# Side-chain swaps in a minibinder against biotin carboxyl carrier protein

The target is biotin carboxyl carrier protein from Corynebacterium: MGKNIAEQKHKEECDKVKTMFICAPFAGIVHYHVSPGQKIATGELVASVEAVKLEAPLVAPGPGVVAVVHYEDHVDVSGGDKLLELKEAE

The starting binder is: SLENEIREVARIIAERLKDGDLSEEKVQSVVDEVKEKYGASIEVIAAGIGRVLEKMALRKVENGEPPELPIVRFNFDGNTYAFVMNVRPQ

Here is the predicted structure of the unmutated complex.
Amino acid sequence: MGKNIAEQKHKEECDKVKTMFICAPFAGIVHYHVSPGQKIATGELVASVEAVKLEAPLVAPGPGVVAVVHYEDHVDVSGGDKLLELKEAE
Amino acid sequence: SLENEIREVARIIAERLKDGDLSEEKVQSVVDEVKEKYGASIEVIAAGIGRVLEKMALRKVENGEPPELPIVRFNFDGNTYAFVMNVRPQ
Repeated sequence: MGKNIAEQKHKEECDKVKTMFICAPFAGIVHYHVSPGQKIATGELVASVEAVKLEAPLVAPGPGVVAVVHYEDHVDVSGGDKLLELKEAE
Repeated sequence: SLENEIREVARIIAERLKDGDLSEEKVQSVVDEVKEKYGASIEVIAAGIGRVLEKMALRKVENGEPPELPIVRFNFDGNTYAFVMNVRPQ
């Protein structure tokens, strides 16, 4: 019943939104601290990549909403893999 | 092969960034060069950057230095990609 209204509202928000991909800095095991739909602030911990000699806490470079989480928690990823998408709302 | 393409692109990226300048301007120019001159896809470029940054971080660990690197950010075909490198040794 309100499907068309929600669909129009979603389209307007997408038209104003910048997409940012957060990439793995190196190969390791990804640990997610956020879920799709979650609103996040600049500096908030969104994920980490754990390797044998290195650990990278990944913080949000800007405010936004988590749109996509690309892998399951606790899986192997490679450096450069897209780990998640953030939609920055202005 | 994809692996050979990534290896070659990583080599080019490493050469262009060997002075340690990871400013957004420098990184963007290198990405643009590899895209335009070598026809590299975003997947190849992101993987190549990841390899270069991992080597930089590991070299710092080997020298007893914190493996911290600035955020590497660039645009490709209307999307922003970020490598967040507040890395610590384990």

All structures and binding changes here are computer predictions, with nothing measured in the laboratory.

1. Would swapping the binder's Gly50 to Phe tighten or loosen its grip on the target? Loosen it greatly, the prediction says. Gly50, in the third helix, only grazes the target's Pro25, and with Phe there the model cannot settle on a bound arrangement. Glycine has no side chain, which probably lets the helix lie close to this target loop, leaving no room for an aromatic ring. The starting binder remains the working design.

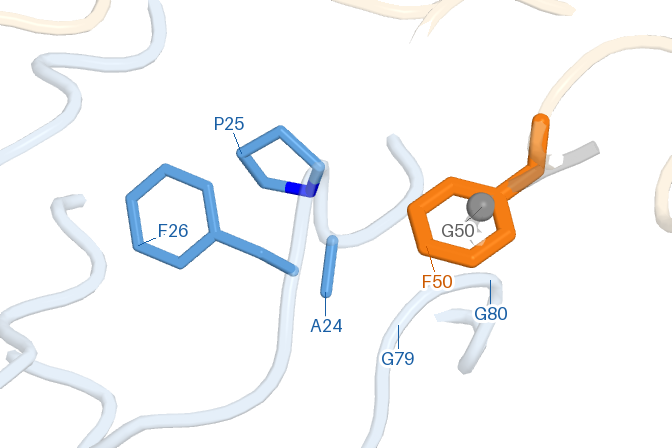
Gly50 to Phe near the target's Pro25 and Phe26, with the old residue in gray, the new side chain in orange and target residues in blue. In every panel, a dashed line is a polar contact in that particular model; a bond that most other predictions lack is treated as absent in the text.

2. Is the interaction likely to be reinforced by changing the binder's Pro89 to Val? No, it is likely left as is. Pro89, in the tail, brushes the target's Lys53. Val brushes both Lys53 and Leu54, and the binder's Gln90 comes to rest against the target's Glu55. Such glancing contacts presumably bury too little surface to matter, and the working design keeps Pro89.

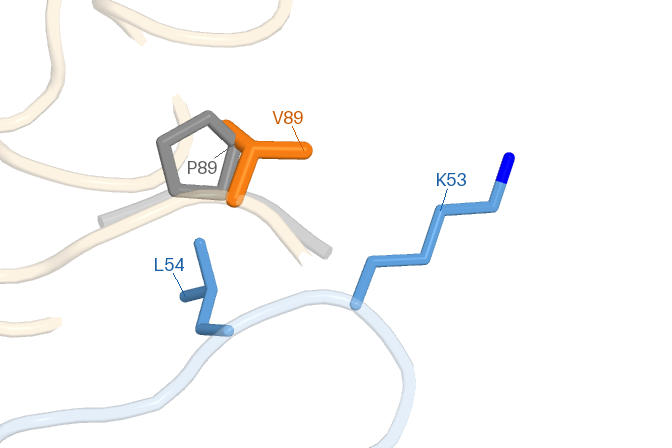
Pro89 to Val, beside the target's Lys53 and Leu54.

3. Could you help me understand how Arg88 to Met in the binder affects recognition of the target? Predicted recognition looks essentially the same. Arg88, also in the tail, lies against the target's Glu55, forming a salt bridge and a backbone-to-backbone hydrogen bond with it. Met keeps only the backbone bond. The charge pair therefore seems dispensable, as salt bridges often are when water competes for both partners. The swap is not kept.

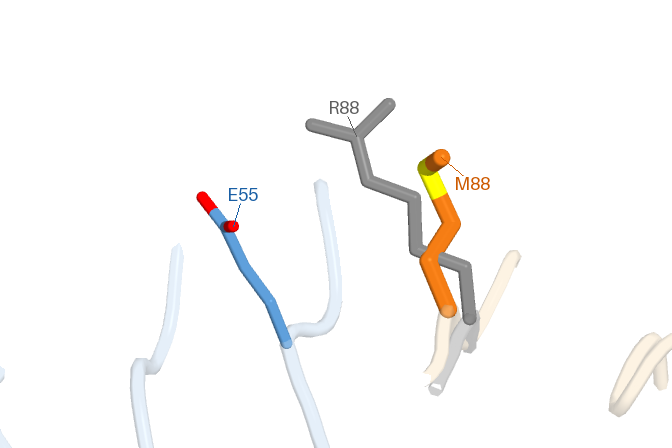
Arg88 to Met, with the target's Glu55.

4. Can you tell me whether Ala46 to Tyr in the binder improves or worsens binding? It worsens predicted binding sharply. Ala46, about a helical turn before Gly50, sits against the target's Gly80. With Tyr, no reliable placement on the target emerges, so there are no new contacts to read. A long, rigid ring may simply be the wrong shape for this space. Ala46 stays in the working design.

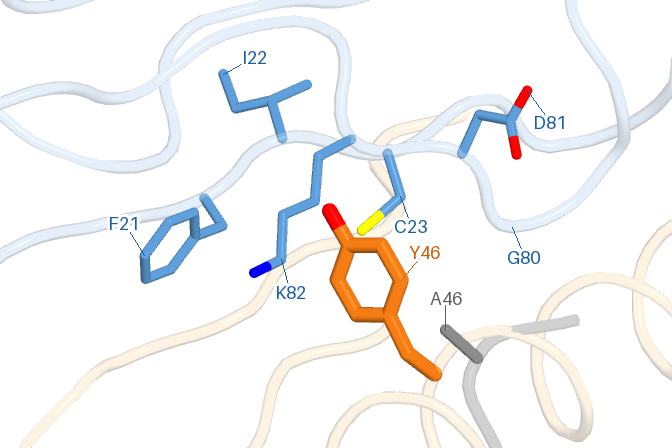
Ala46 to Tyr, near the target's Cys23, Gly80 and Lys82.

5. Please excuse the basic question, but what does the binder swap Lys60 to Met do to affinity? It is expected to leave it alone. Position 60 is in the third helix, but neither side chain keeps in touch with the target, which probably explains why removing the charge matters so little. The binder's Gln90 does gain a hydrogen bond and close contact with the target's Glu55, without evident benefit. The working design is unchanged.

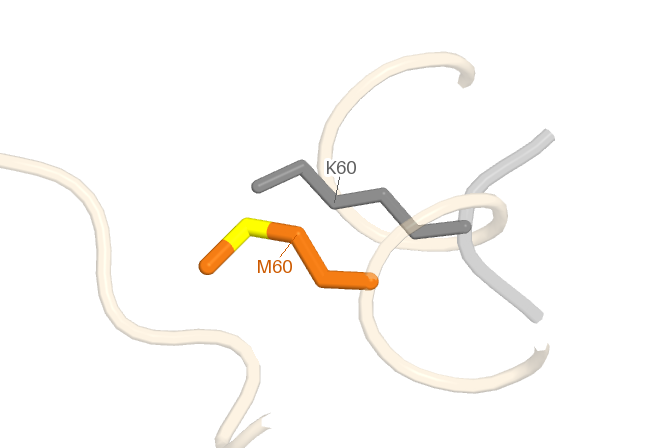
Lys60 to Met, with no target residue near enough to be drawn.

6. Is complex formation favoured or disfavoured by changing the binder's Gln90 to Glu? Neither, according to the model. This last residue of the chain forms a backbone hydrogen bond with the backbone of the target's Lys53, and Glu does the same. That bond needs no particular side chain, and the added negative charge finds no steady partner. Gln90 is retained.

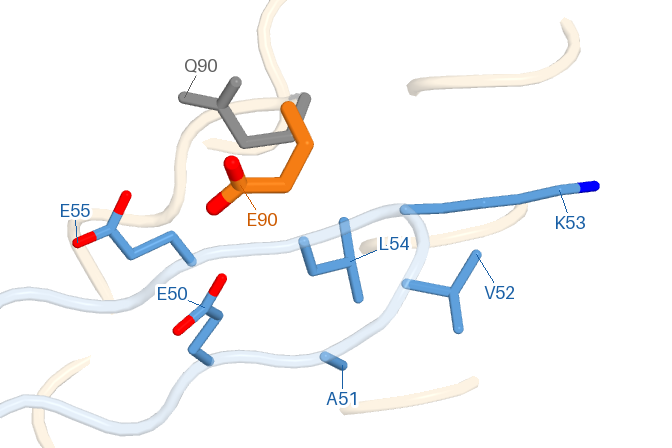
Gln90 to Glu, alongside the target's Glu50, Lys53 and Glu55.

7. Would Ala82 to Pro in the binder tighten or loosen the grip? The predicted grip loosens drastically. Ala82 lies in the binder's second strand, touching the target's Met20 and hydrogen bonding, backbone to backbone, with its Phe21 and Cys23. The Pro variant has no dependable bound structure. Proline lacks the backbone amide hydrogen and fits poorly within a sheet, so it probably breaks the pairing of binder and target strands. The swap is dropped.

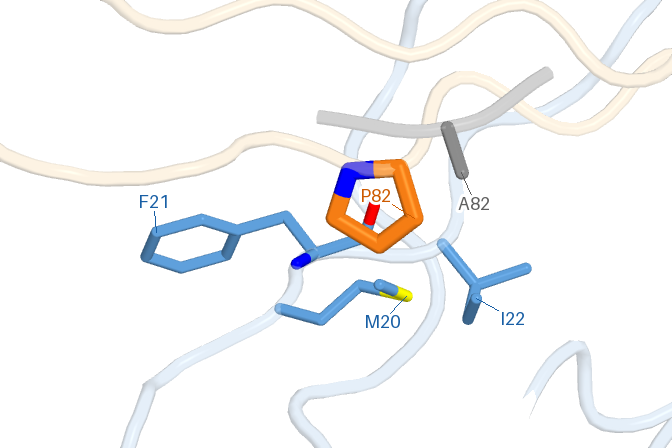
Ala82 to Pro, with the variant laid onto the earlier design's pose beside the target's Met20, Phe21 and Ile22.

8. Is the interaction likely to be reinforced by making two binder swaps together, Tyr81 to Ala and Phe83 to Trp? No, it is likely to be badly undermined. On the same strand, Tyr81 lies against the target's Phe21, Cys23 and Lys82, and Phe83 against its Cys23, Ala24 and Gly80. After the swaps the model cannot place the binder with any certainty. Ala may leave a hollow and Trp may crowd its site, but this design cannot separate the two effects. Neither is kept.

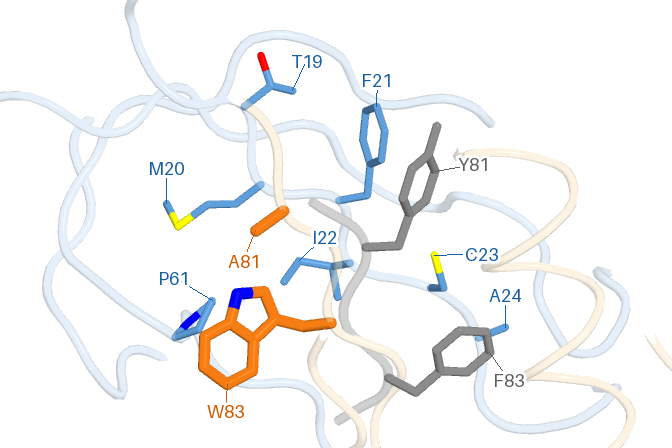
Tyr81 to Ala and Phe83 to Trp, along the target's Phe21, Cys23 and Ala24.

9. I wonder how well the binder recognises the target after Arg88 to Val? About as well as before, in the prediction. Val gives up all of Arg88's contacts with the target's Glu55, even the backbone bond, and leans on the target's Pro57 instead. The binder's Ala57 also meets the target's Leu54. These nonpolar contacts may offset the loss, or the hold on Glu55 may never have counted for much. The working design keeps Arg88.

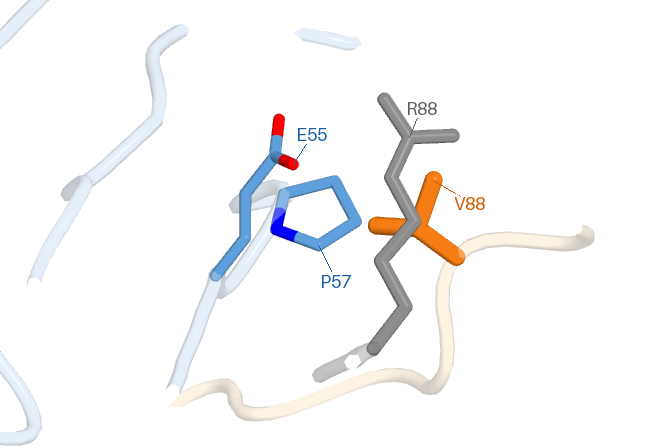
Arg88 to Val near the target's Glu55 and Pro57, with the old binder laid onto the new pose.

10. Does pairing Phe83 to Leu with Val84 to Leu in the binder improve or worsen binding? It worsens it, by the model's estimate. Leu83 still meets the target's Cys23 but loses Ala24 and Gly80. Val84 only skimmed the target's Pro25, Leu58 and Val59, whereas Leu84 sits firmly against the latter two. Nearby, the binder's Tyr81 loses the target's Cys23 and Lys82, and its Ala82 loses Met20. The losses along the strand seem to outweigh the gain, though neither swap alone can be blamed here. Both are discarded.

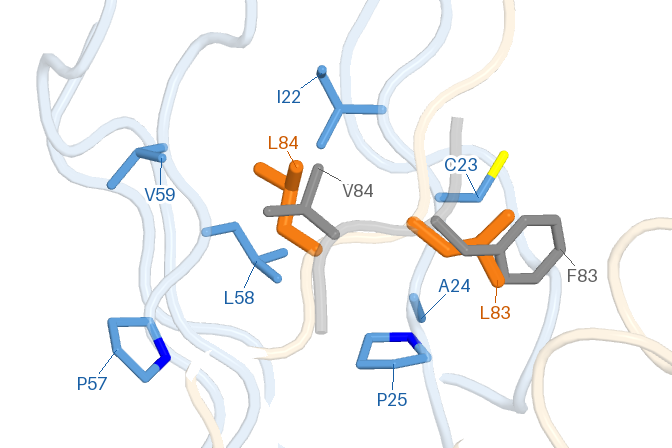
Phe83 to Leu and Val84 to Leu, facing the target's Cys23, Ala24, Leu58 and Val59.

11. What does the binder swap Val87 to Ala do to affinity for the target? It raises predicted affinity. Val87, in the loop after the second strand, touches the target's Phe26 and Leu54. Ala lets go of Phe26, keeps Leu54 and picks up the target's Ala56, while the binder's Gln90 settles against the target's Glu55. That last contact has also appeared without benefit, so the likelier explanation is that a smaller side chain lets the loop nestle closer. This becomes the working design.

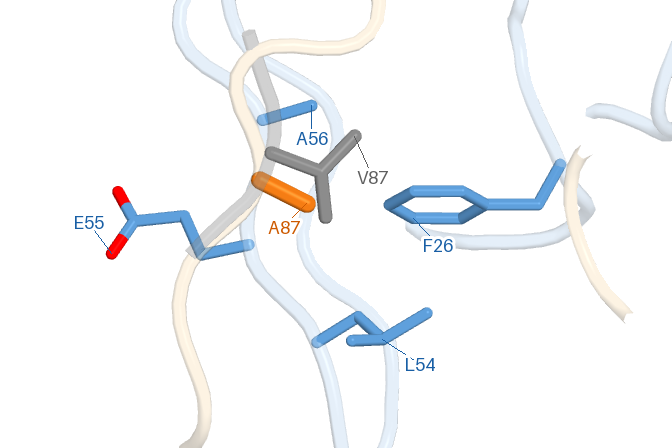
Val87 to Ala, among the target's Phe26, Leu54 and Ala56.

12. Is complex formation favoured or disfavoured by the binder's Phe83 to Leu on its own? It is strongly disfavoured in the model. In the working design Phe83 spans the target's Cys23 and Gly80, but Leu reaches only Cys23, and the binder's Tyr81 slips off the target's Lys82. Being hydrophobic is apparently not enough here: the flat ring probably covers a shallow patch that a shorter, branched side chain cannot. Phe83 stays.

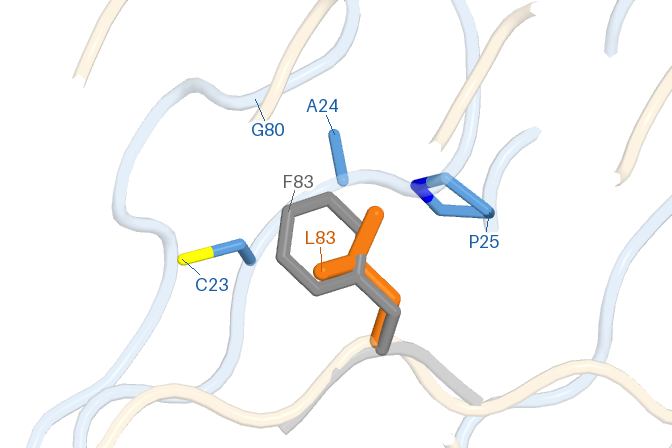
Phe83 to Leu, with the target's Cys23, Ala24 and Gly80.

13. Would Pro70 to Gln together with Arg73 to Met tighten or loosen the binder's grip? Tighten it, the model predicts. Both positions are in the first strand. Neither Pro70 nor Gln70 has lasting target contact, and Met73, like Arg73, only skirts the target's Met20 and Pro61. The changes appear elsewhere: the binder's Val61, Leu69 and Ile71 gain contact with the target's Leu54, Val59 and Pro61, respectively, while its Pro67, Tyr81 and Met85 lose the target's Leu54, Lys82 and Pro25. The strand and preceding loop may have resettled, but neither swap can be credited alone. Both enter the working design.

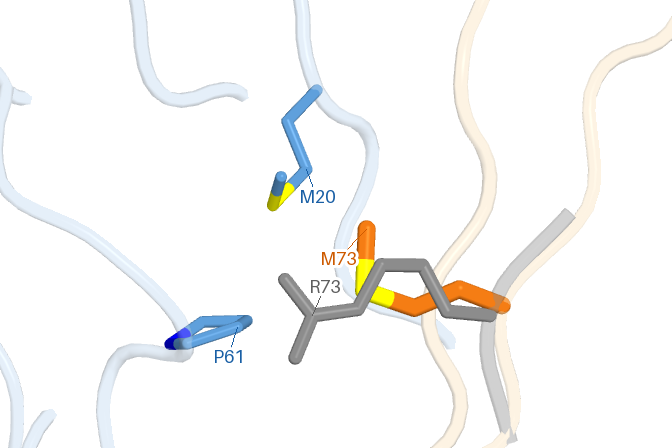
Arg73 to Met, near the target's Met20 and Pro61.

14. Is the interaction likely to be reinforced by Glu54 to Tyr and Arg88 to Trp in the binder? No, it is likely to be severely undermined. Glu54, in the third helix, rests on the target's Phe26, and Tyr keeps that contact while adding the target's Leu54. Trp88 keeps the backbone bond to the target's Glu55 and a contact with Pro57, but loses the salt bridge and close fit with Glu55. Losing that bridge was harmless earlier, so the contacts do not explain the drop. Either ring could be responsible, and neither is carried forward.

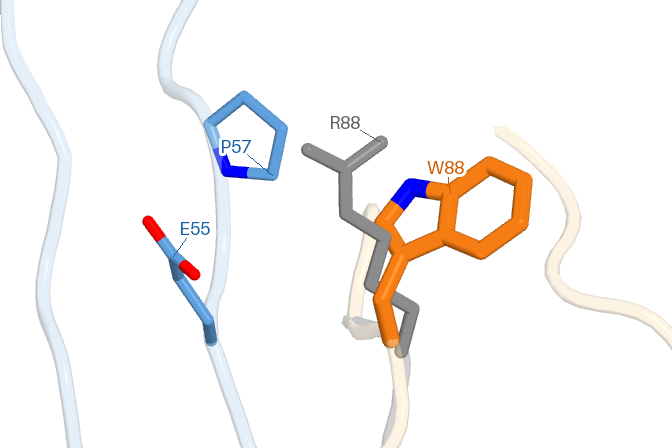
Arg88 to Trp, beside the target's Glu55 and Pro57.

15. Could you explain the effect on recognition of the binder swaps Leu58 to Ala and Tyr81 to Gln? Predicted recognition suffers heavily. The binder's Leu58, in the third helix, presses against the target's Lys53 and Leu54, whereas Ala only just reaches Leu54. Tyr81 covers the target's Phe21 and Cys23, and Gln retains only Phe21. Both swaps remove nonpolar surface from the interface, a plausible cause, though their shares are unknown. The working design keeps Leu58 and Tyr81.

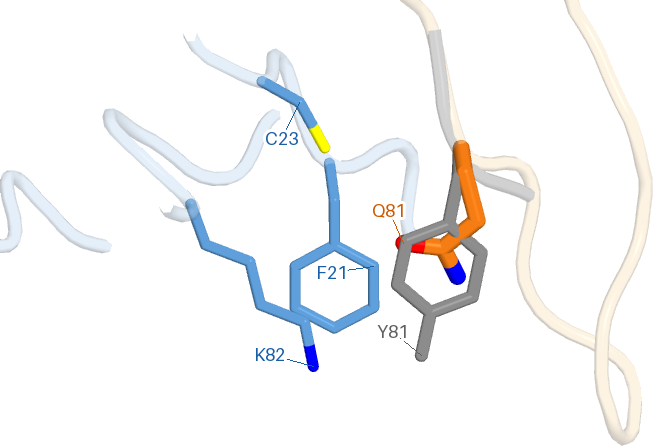
Tyr81 to Gln, with the target's Phe21, Cys23 and Lys82.

16. Can you tell me whether the binder's Glu8 to Ile improves or worsens binding? Neither; the computed effect looks neutral. Position 8 is in the first helix, and neither residue makes regular contact with the target. A hydrophobic side chain presumably adds nothing when it has no target surface to cover. The swap is left out.

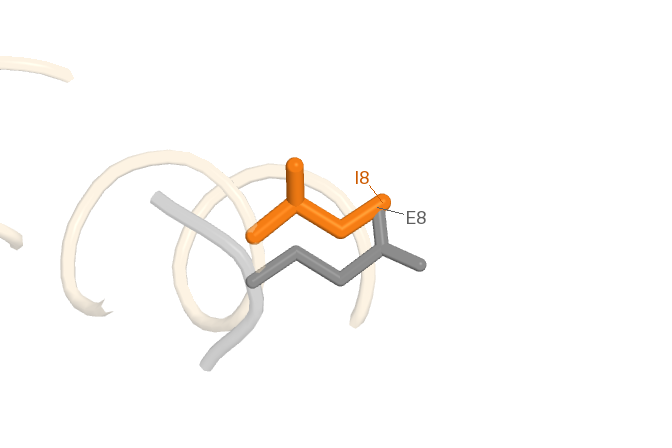
Glu8 to Ile, with no target residue close enough to show.

17. Another basic question: what does Ala46 to Leu in the binder do to affinity? It is predicted to raise it. Ala46 touches only the target's Gly80, while Leu keeps that contact and extends to the target's Cys23 and Lys82. There seems to be spare room here after all, which a flexible, medium-sized side chain can fill, although Tyr's rigid ring apparently did not fit in the starting binder. Leu46 joins the working design.

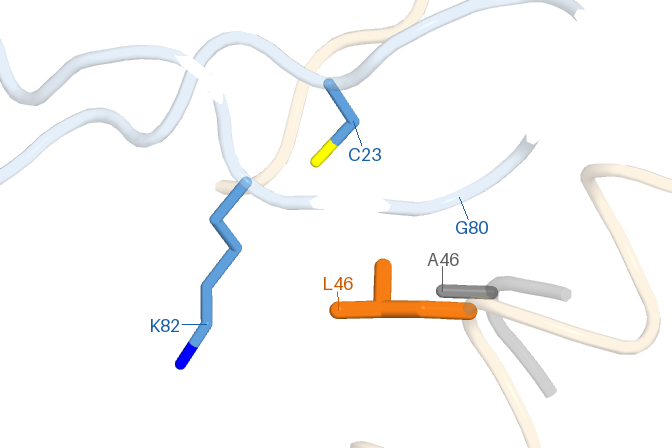
Ala46 to Leu, facing the target's Cys23, Gly80 and Lys82.

18. Is complex formation favoured or disfavoured by changing the binder's Met73 to Leu? Neither; modelled formation is essentially unaffected. Met73 makes faint contact with the target's Met20 and Pro61, and Leu only with Met20. At this edge of the interface, one nonpolar side chain seems to serve about as well as the other. Met73 is kept.

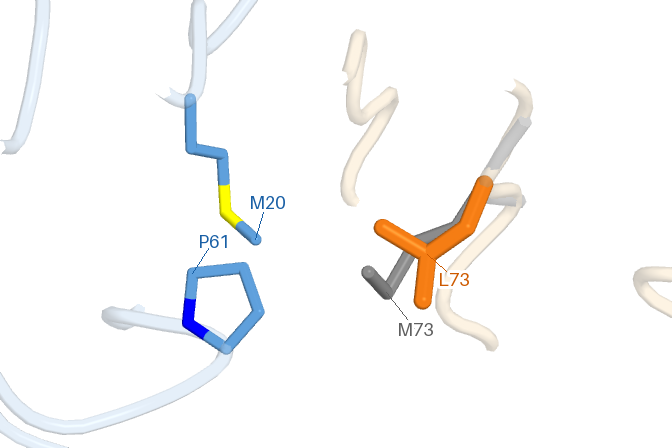
Met73 to Leu, next to the target's Met20 and Pro61.

19. Would the binder's Glu54 to Val tighten or loosen the grip? It is expected to loosen it greatly. Val lies against the target's Phe26 just as Glu does, so the contacts offer no explanation. Valine is less suited to helices, and both it and the Tyr tried earlier remove a negative charge, but these are only possible reasons. Glu54 stays.

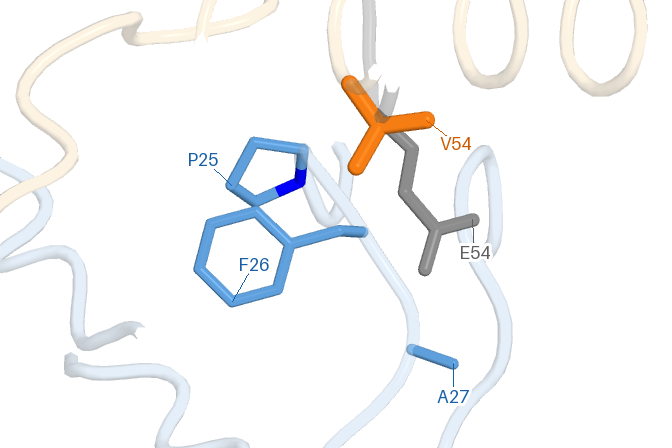
Glu54 to Val, near the target's Pro25, Phe26 and Ala27.

The best design overall is design 17, which carries Ala46 to Leu, Pro70 to Gln, Arg73 to Met and Val87 to Ala. It is predicted to bind far better than the starting binder, and its interface is modelled with confidence.

Its sequence is: SLENEIREVARIIAERLKDGDLSEEKVQSVVDEVKEKYGASIEVILAGIGRVLEKMALRKVENGEPPELQIVMFNFDGNTYAFVMNARPQ

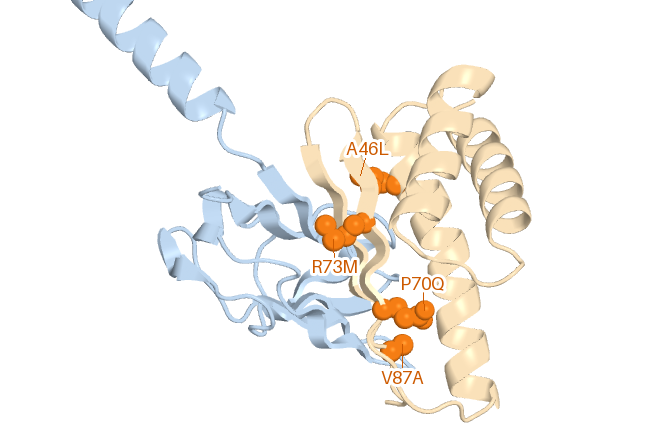
The whole final complex, with the target in pale blue, the binder in pale orange and the side chains that differ from the start as orange spheres.

So what does this target want from a binder? The predictions favour a strand that pairs with its own, with the backbones of the binder's Thr80 and Ala82 bonding to the target's Thr19, Phe21 and Cys23, and no proline at 82. Along that strand they favour Phe83 over the target's Cys23, Ala24 and Gly80, where Leu falls short. Tyr81 against the target's Phe21 and Cys23 also looks worth keeping, although it was only replaced in combination with other swaps.

In the binder's third helix, the predictions favour Leu over Ala or Tyr at 46, no bulky ring in place of Gly50, and Glu over Val at 54, against the target's Phe26. They probably also favour a full-sized hydrophobic residue at binder position 58 to meet the target's Leu54. Elsewhere in the binder, small Ala is preferred to Val at 87, and Gln70 with Met73 helps as a pair, perhaps by bringing Leu69 and Ile71 onto the target's Val59 and Pro61. The models show little to gain from the salt bridge at 88, from the swaps tried at 89 and 90, or from hydrophobic residues at positions such as 8 and 60 that do not reach the target.